Nanobody mutations against a putative quinol monooxygenase

A tyrosine on a β-strand of the putative quinol monooxygenase from Chloracidobacterium offers a binder its ring, hydroxyl and backbone. Beside it lie a proline-containing loop and a helical surface that mixes hydrophobic residues with arginines. All structures and mutation outcomes here are computed predictions, not measurements.

Target sequence: MTPDGPVAIMVRLTARPGCEEKVLGAVSALIEPIRQHPHCLYYDFHVRADDPACFVSYEVWTSLENFRTHLASPFIAALQESARELLEYPLAYDILYSVKPARAGETVPFAEGTQLS

Starting nanobody: QVQLQESGGGLVQAGGSLRLSCAASGGTSSIKTMAWFRQAPGKAREFAAGIDIDVGLTDYEDSVKGRFTISRDNAKNTMYLQMNSLKPEDTAVYYCAANKQNLIFQKKVDEGDFYWGKGTQVTVSS

Computed backbone of the complex, before any changes:
Amino acid sequence: MTPDGPVAIMVRLTARPGCEEKVLGAVSALIEPIRQHPHCLYYDFHVRADDPACFVSYEVWTSLENFRTHLASPFIAALQESARELLEYPLAYDILYSVKPARAGETVPFAEGTQLS
Amino acid sequence: QVQLQESGGGLVQAGGSLRLSCAASGGTSSIKTMAWFRQAPGKAREFAAGIDIDVGLTDYEDSVKGRFTISRDNAKNTMYLQMNSLKPEDTAVYYCAANKQNLIFQKKVDEGDFYWGKGTQVTVSS
């Protein structure tokens, strides 16, 4: 069950106690390099409002295969060592597909009081 | 519910090899991560090796890296751990574990939402 086209990814990180600022610094440094990836359509990291140790990314890649290639890249392999020293748990991710994907060149409409069909 | 069955344990001399198997059943399409943990006598259970199903990214505890290889068959229902150059300190009960989340950088894992097998004994004699 792998739809063609863009895929959204949510990544969750939990910093070890006392490592919150180091994780913040590390994820902040990743944002711009990953945004420059030709197959990355959107990339940002967030801290949970109710848990400063928990960081969540929202990412959109041109395809699941391109996301898989990114994860297997030397860039990600280089990050694996440092991540295990800073994170309480393994990095977790979810693969998401839009319920109603926009067509090529079309902006998904966001109106006040968004209607559900 | 996911059920895991380990096999392939046994007694082996130091320097030898074993191959562990973990057969998964019951809701296996929802499994996104599989791993091997081990528990030496009198010690806490600890991560040994893991594999992410969707990407195939692997990770290993430092003391086994280069000697152990985690893999899956093409059917994605059976995971293996090839253990080479075994040492007496590898003696432990080895547990197969599965998770419904895609997990990466699995060293220092907690035991959160893993499903667990019953374990298989590996004994490495000097």

Numbering runs sequentially along each chain and follows no antibody scheme. The tyrosine is target Y93, met initially by binder D52 in CDR2 and N102 and I104 in CDR3. CDR2 also reaches target R68, L71 and I95, while CDR3 runs along target Y89 to Y93. Each mutant is compared with the template, the best design up to that point.

1. Q101A, in CDR3, gives a large predicted loss. Binder Q101 only grazes target R12 and A92, yet with alanine the nanobody has no reliable placement. Such light contacts do not explain the result; the glutamine may help shape the loop.

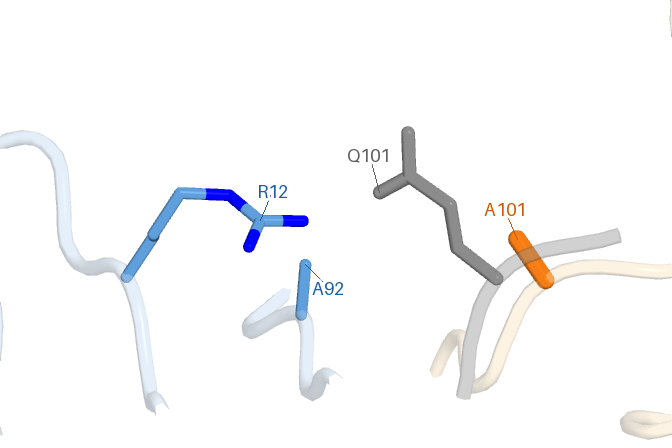
Q101A beside target R12 and A92, with the old side chain gray, the new one orange and target residues blue. Each close-up shows one of several predicted models, with close polar atoms joined by dashes; the discussion ignores those that don't recur across predictions.

2. D59L in CDR2, with I104P and F105Y in CDR3, brings a large predicted loss. In the template, binder I104 rests against target L71, L91 and Y93 and shares a backbone hydrogen bond with L91, while binder D59 and F105 skim target Q80 and P90, respectively. The mutant cannot be placed confidently. Proline lacks an amide hydrogen and could disrupt the backbone pairing, but its effect is not isolated.

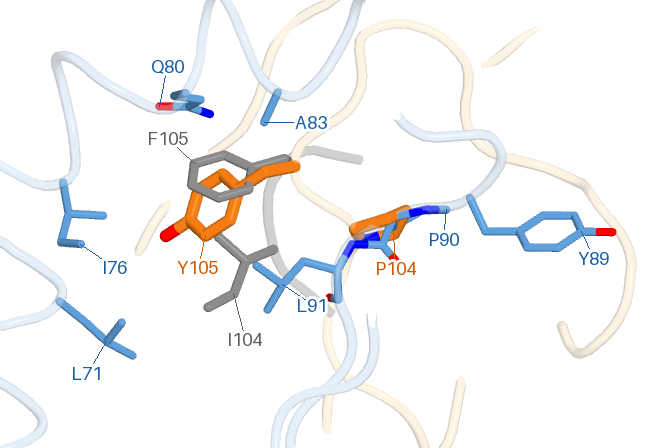
F105Y and I104P laid onto the template's pose, near target L71, I76, Q80, P90 and L91.

3. With N102G in CDR3, the predicted loss is large. Binder N102 lies against target Y93, and their backbones are hydrogen bonded; the mutant has no dependable binding pose. Glycine could in principle keep that bond, so lost side-chain packing or added loop flexibility is a plausible cause.

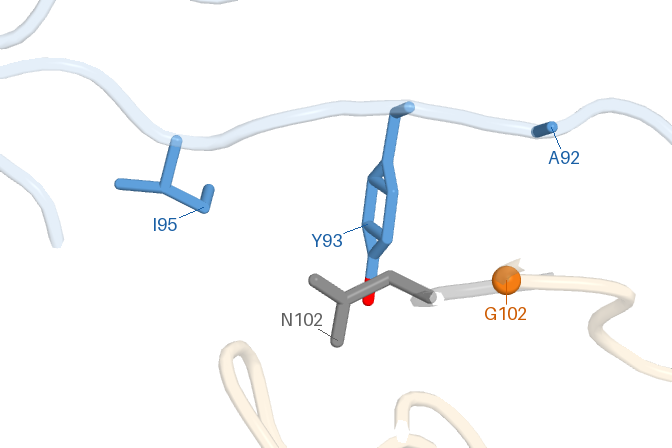
N102G with target A92, Y93 and I95.

4. N102M also produces a large predicted loss. Methionine has bulk to offer target Y93, but no convincing complex emerges. Taken with the glycine result, this suggests that the short, polar side chain of asparagine suits the space beside the target strand.

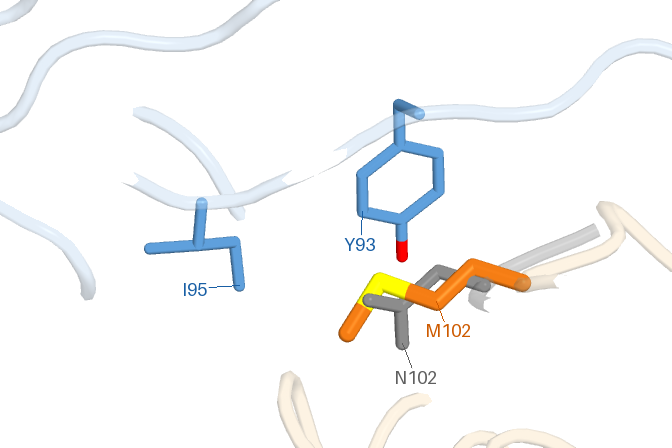
N102M next to target Y93 and I95.

5. I104L, Q106F and K108R, all in CDR3, yield a large predicted gain and become the template. Binder L104 keeps the isoleucine's packing and its backbone bond to target L91. Where binder Q106 only brushed target P90, F106 hydrogen bonds through its backbone to target R84. Binder K108 sat against the similarly positive target R16, whereas R108 has no persistent contact, which may ease repulsion. Elsewhere, binder L57 settles on target L71 and A72, binder D59 forms a salt bridge with target R84, and binder V109 leaves target P90. No single mutation can be credited with this broad adjustment.

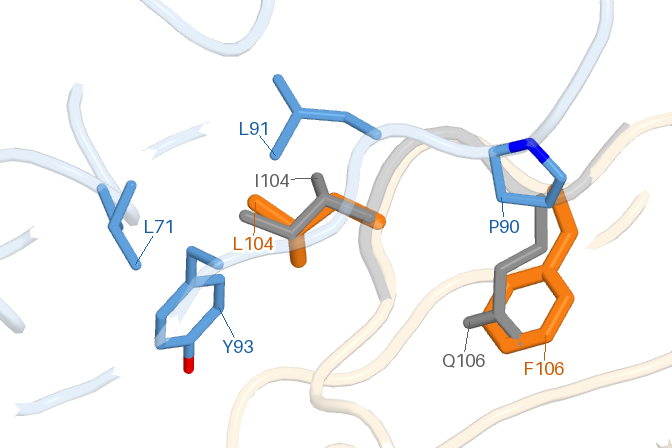
I104L and Q106F among target L71, P90, L91 and Y93.

6. N99T, at the start of CDR3, leaves the prediction essentially unchanged. Neither asparagine nor threonine keeps in contact with the target, consistent with a neutral swap of small polar residues. The template retains N99.

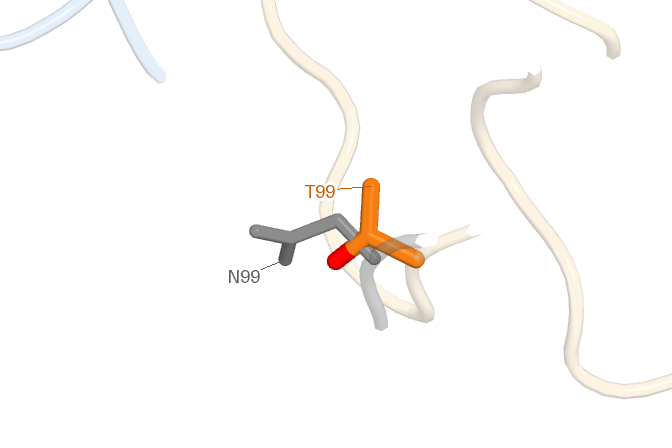
N99T, with no target residue near enough to draw.

7. L103D, in CDR3, causes a large predicted loss. The leucine covers target P90 and A92, and with aspartate the nanobody's position becomes uncertain. Burying a carboxylate on this nonpolar patch would probably cost hydration without supplying a partner for the charge.

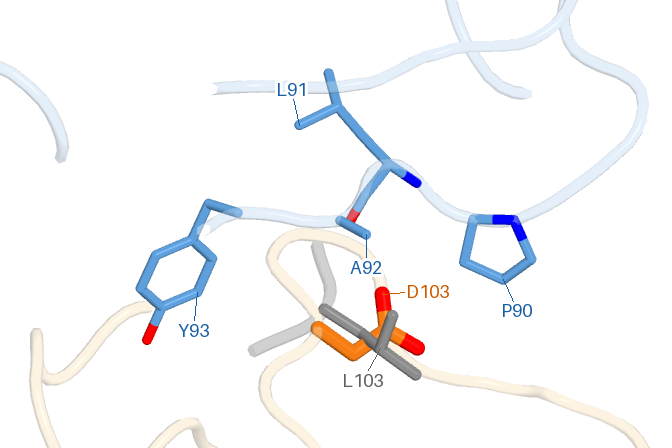
L103D facing target P90, L91, A92 and Y93.

8. Combining L104S, F106Y and K107R in CDR3 leads to a large predicted loss. In the template, binder L104 contacts target L71, L91 and Y93, and the binder F106 backbone bonds to target R84. Binder K107, though near target R16, bonds to the backbone of target R84 and L87 and leans on E88 and Y89. No trustworthy pose remains for comparison. Serine's smaller, polar surface is one possible cause, but either accompanying mutation may contribute.

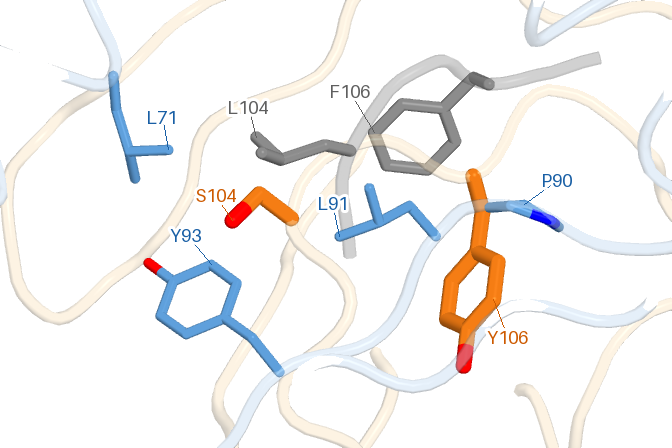
L104S and F106Y superposed on the template's pose, with target L71, P90, L91 and Y93.

9. D110N, in CDR3, is a predicted gain and is carried forward. Binder D110 packs against target P90, while N110 touches it only lightly, and binder K107 gives up its bond to the target R84 backbone. These reduced contacts do not account for the gain. Removing a negative charge near a nonpolar residue may help.

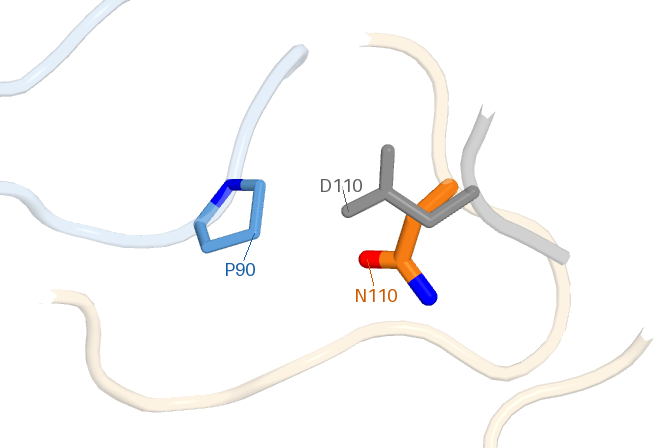
D110N alongside target P90.

10. L103Y results in a large predicted loss. Tyrosine still covers target P90 and A92, and new contacts appear from binder V55 to target L71 and from binder Q101 to target R12 and A92. However, the binder F106 backbone loses its bond to target R84. The larger ring may shift CDR3 in a way that the added contacts cannot offset.

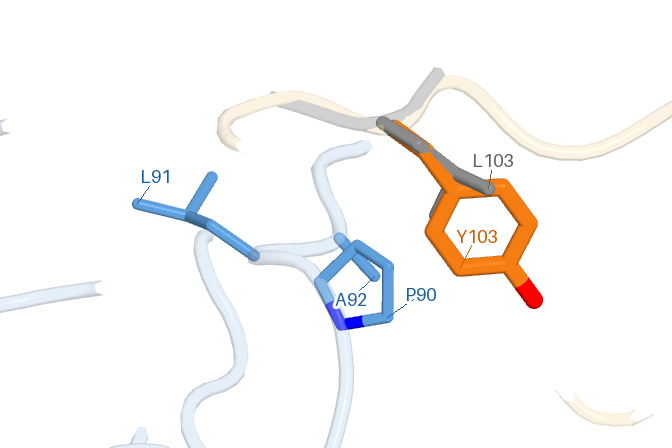
L103Y against target P90, L91 and A92.

11. For L57I, in CDR2, the prediction is about level. Both isomers lie against target L71 and A72, so this helical surface seems to tolerate either branching pattern. L57 stays in the template.

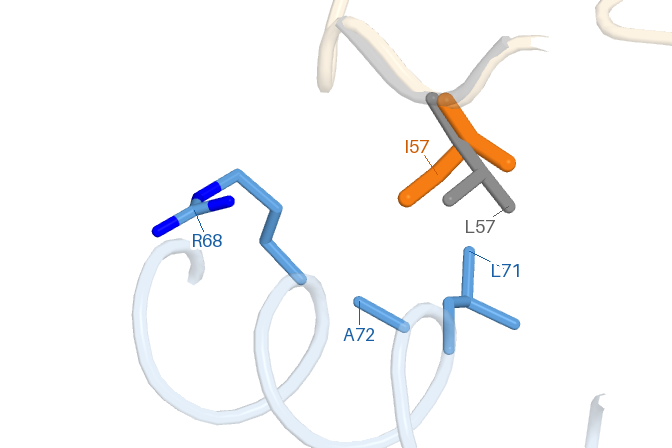
L57I near target R68, L71 and A72.

12. V55S in CDR2, with K107E and E111D in CDR3, gives a predicted loss. Binder S55 lacks the valine's packing and backbone bond with target R68. Binder E107 gains a salt bridge to target R84 but drops the lysine's bond to the target L87 backbone, and binder D111 loses a faint contact with target Y89. The bond from binder F106 to target R84 also goes, while binder K65 and R108 approach the like charges of target R84 and R16, respectively. The new salt bridge apparently cannot pay for all this.

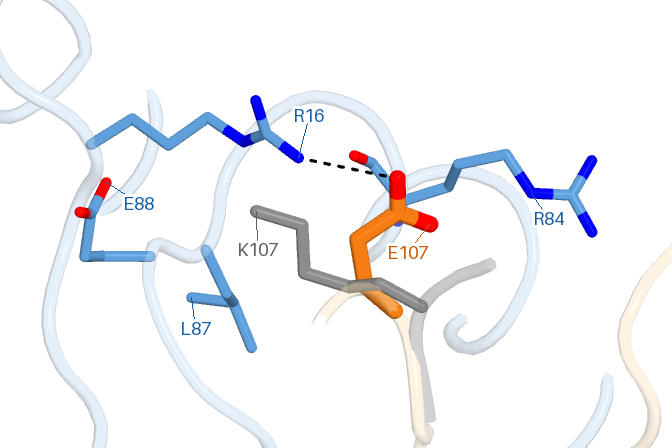
K107E amid target R16, R84, L87 and E88.

13. D59L, now on its own, carries a large predicted loss. Binder D59 hydrogen bonds to target Q80 and pairs with the charge of target R84; leucine can do neither and merely grazes Q80. Binder F106 and K107 also lose their bonds to target R84 and L87, as binder R108 moves onto R84 and close to target R16. The aspartate probably helps organize this whole polar region.

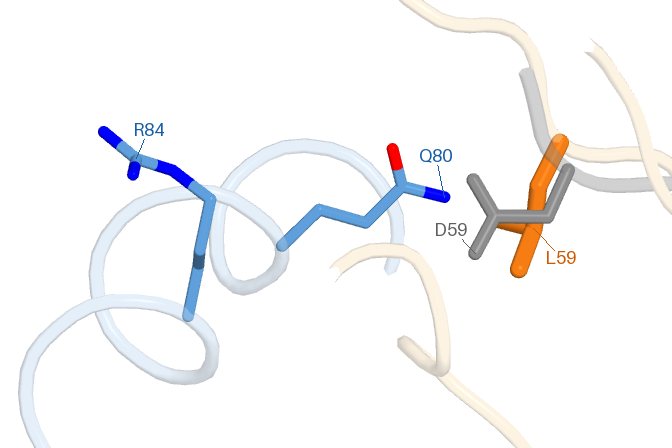
D59L opposite target Q80 and R84.

14. D52Y, in CDR2, shows a large predicted loss. Binder D52 both touches and hydrogen bonds to target Y93, and the mutant finds no well-defined pose. A second aromatic ring is likely too bulky for a space that holds a short polar group.

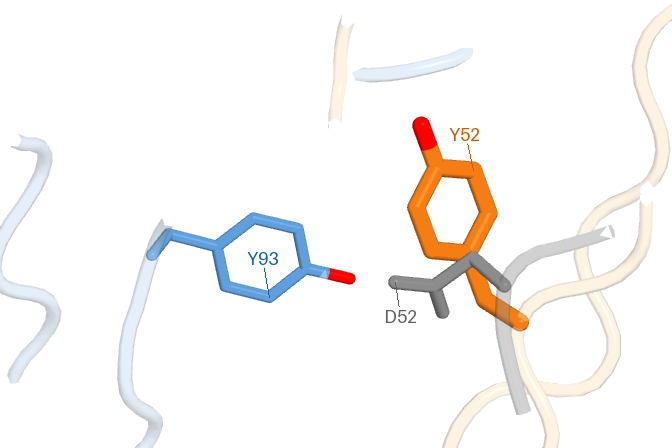
D52Y beside target Y93.

15. D54P in CDR2, plus L103Q and N110Q in CDR3, amounts to a large predicted loss. In the template, binder D54 meets target I95, binder L103 covers target P90 and A92, and binder N110 skims P90. The mutant's placement is unreliable. Proline may distort CDR2, and glutamine at 103 brings polarity to a nonpolar patch, but the effects cannot be separated.

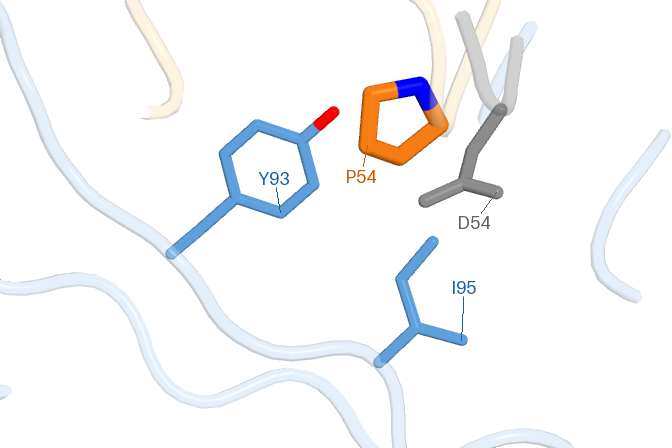
D54P with target Y93 and I95.

16. For Q101I, L103F and L104W together, the predicted loss is large. They replace the CDR3 residue bordering target R12 and the two leucines that meet target L71 and P90 to Y93, leaving no credible pose. Two bigger rings may crowd the backbone pairing, and removing binder Q101 could matter too, as it did in mutant 1.

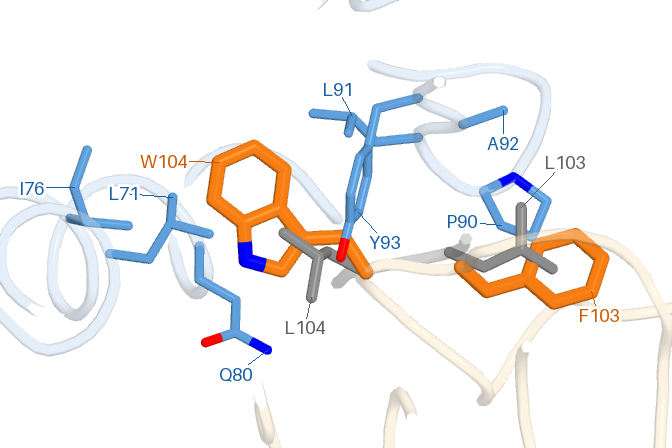
L104W and L103F near target L71, I76, Q80 and P90 to Y93.

17. V55S and L57Y in CDR2, with L103I in CDR3, incur a large predicted loss. Binder S55 exchanges the valine's contacts with target R68 for a hydrogen bond to target Y93. Binder Y57 only brushes target L71 and Q80, where leucine packed against L71 and A72. Binder I103 keeps target P90 but loses A92, and binder K107 releases the target L87 backbone. Poorer packing in several places is a reasonable explanation.

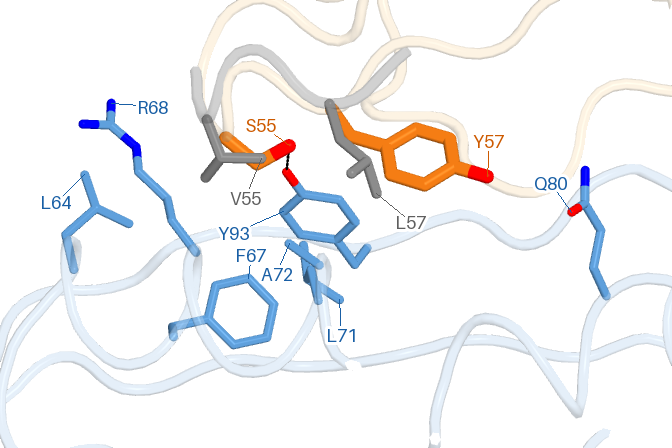
V55S and L57Y among target residues including L64, R68, L71, A72, Q80 and Y93.

18. D52T in CDR2, with K107G and G112D in CDR3, delivers a predicted gain and becomes the template. Binder T52 preserves the hydrogen bond and packing with target Y93. Binder G107 gives up the lysine's bond to target L87 and most contact with R84, but removes a positive charge near target R16. Binder position 112 has no lasting contact before or after. Binder L57 now reaches target R68, and binder Q101 and N102 add hydrogen bonds to target R12 and the Y93 backbone, respectively, while binder L104 loses packing with target L71 and L91. Relief of repulsion may contribute, though no mutation is tested alone.

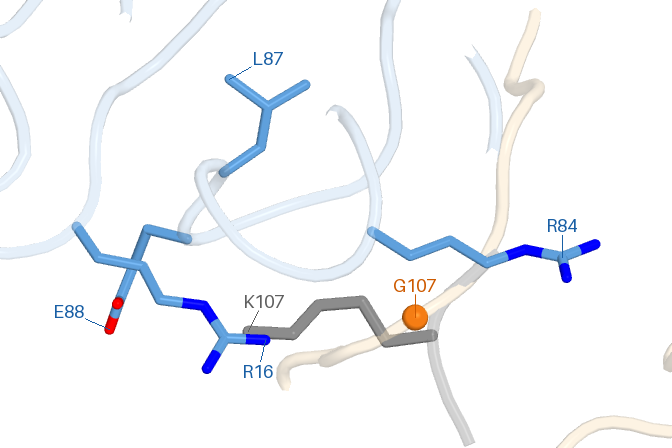
K107G near target R16, R84, L87 and E88.

The best design overall is mutant 18, which carries D52T, I104L, Q106F, K107G, K108R, D110N and G112D. It represents a large predicted gain over the starting nanobody, and its interface is modelled with confidence.

Final sequence: QVQLQESGGGLVQAGGSLRLSCAASGGTSSIKTMAWFRQAPGKAREFAAGITIDVGLTDYEDSVKGRFTISRDNAKNTMYLQMNSLKPEDTAVYYCAANKQNLLFFGRVNEDDFYWGKGTQVTVSS

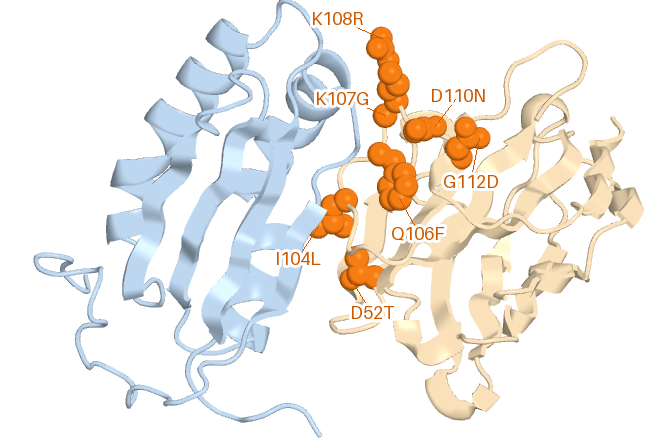
The final complex, with the target pale blue, the binder pale orange and side chains that differ from the start as orange spheres.

The predictions favor a binder whose CDR3 pairs its backbone with target L91 and Y93, through positions 104 and 102. Along this stretch they prefer glutamine at 101 near target R12, asparagine at 102, leucine at 103 over target P90 and A92, and a medium aliphatic residue at 104. In the final model, binder F105 covers target I76, Q80, A83 and L91, binder F106 and V109 rest on target P90, and binder R108 forms a salt bridge with target E88 despite lying near R16.

In CDR2, they favor a short hydrogen-bonding residue at 52 for target Y93, aliphatic residues at 55 and 57 for the helix bearing target R68 and L71, and aspartate at 59 for target Q80 and R84. That arginine also engages binder D62 and the backbones of binder Y60 and F106. Single mutations argue against alanine at 101, glycine or methionine at 102, aspartate or tyrosine at 103, tyrosine at 52 and leucine at 59. Proline, serine and tryptophan at 104 also look unfavorable, although that evidence comes only from combined mutations.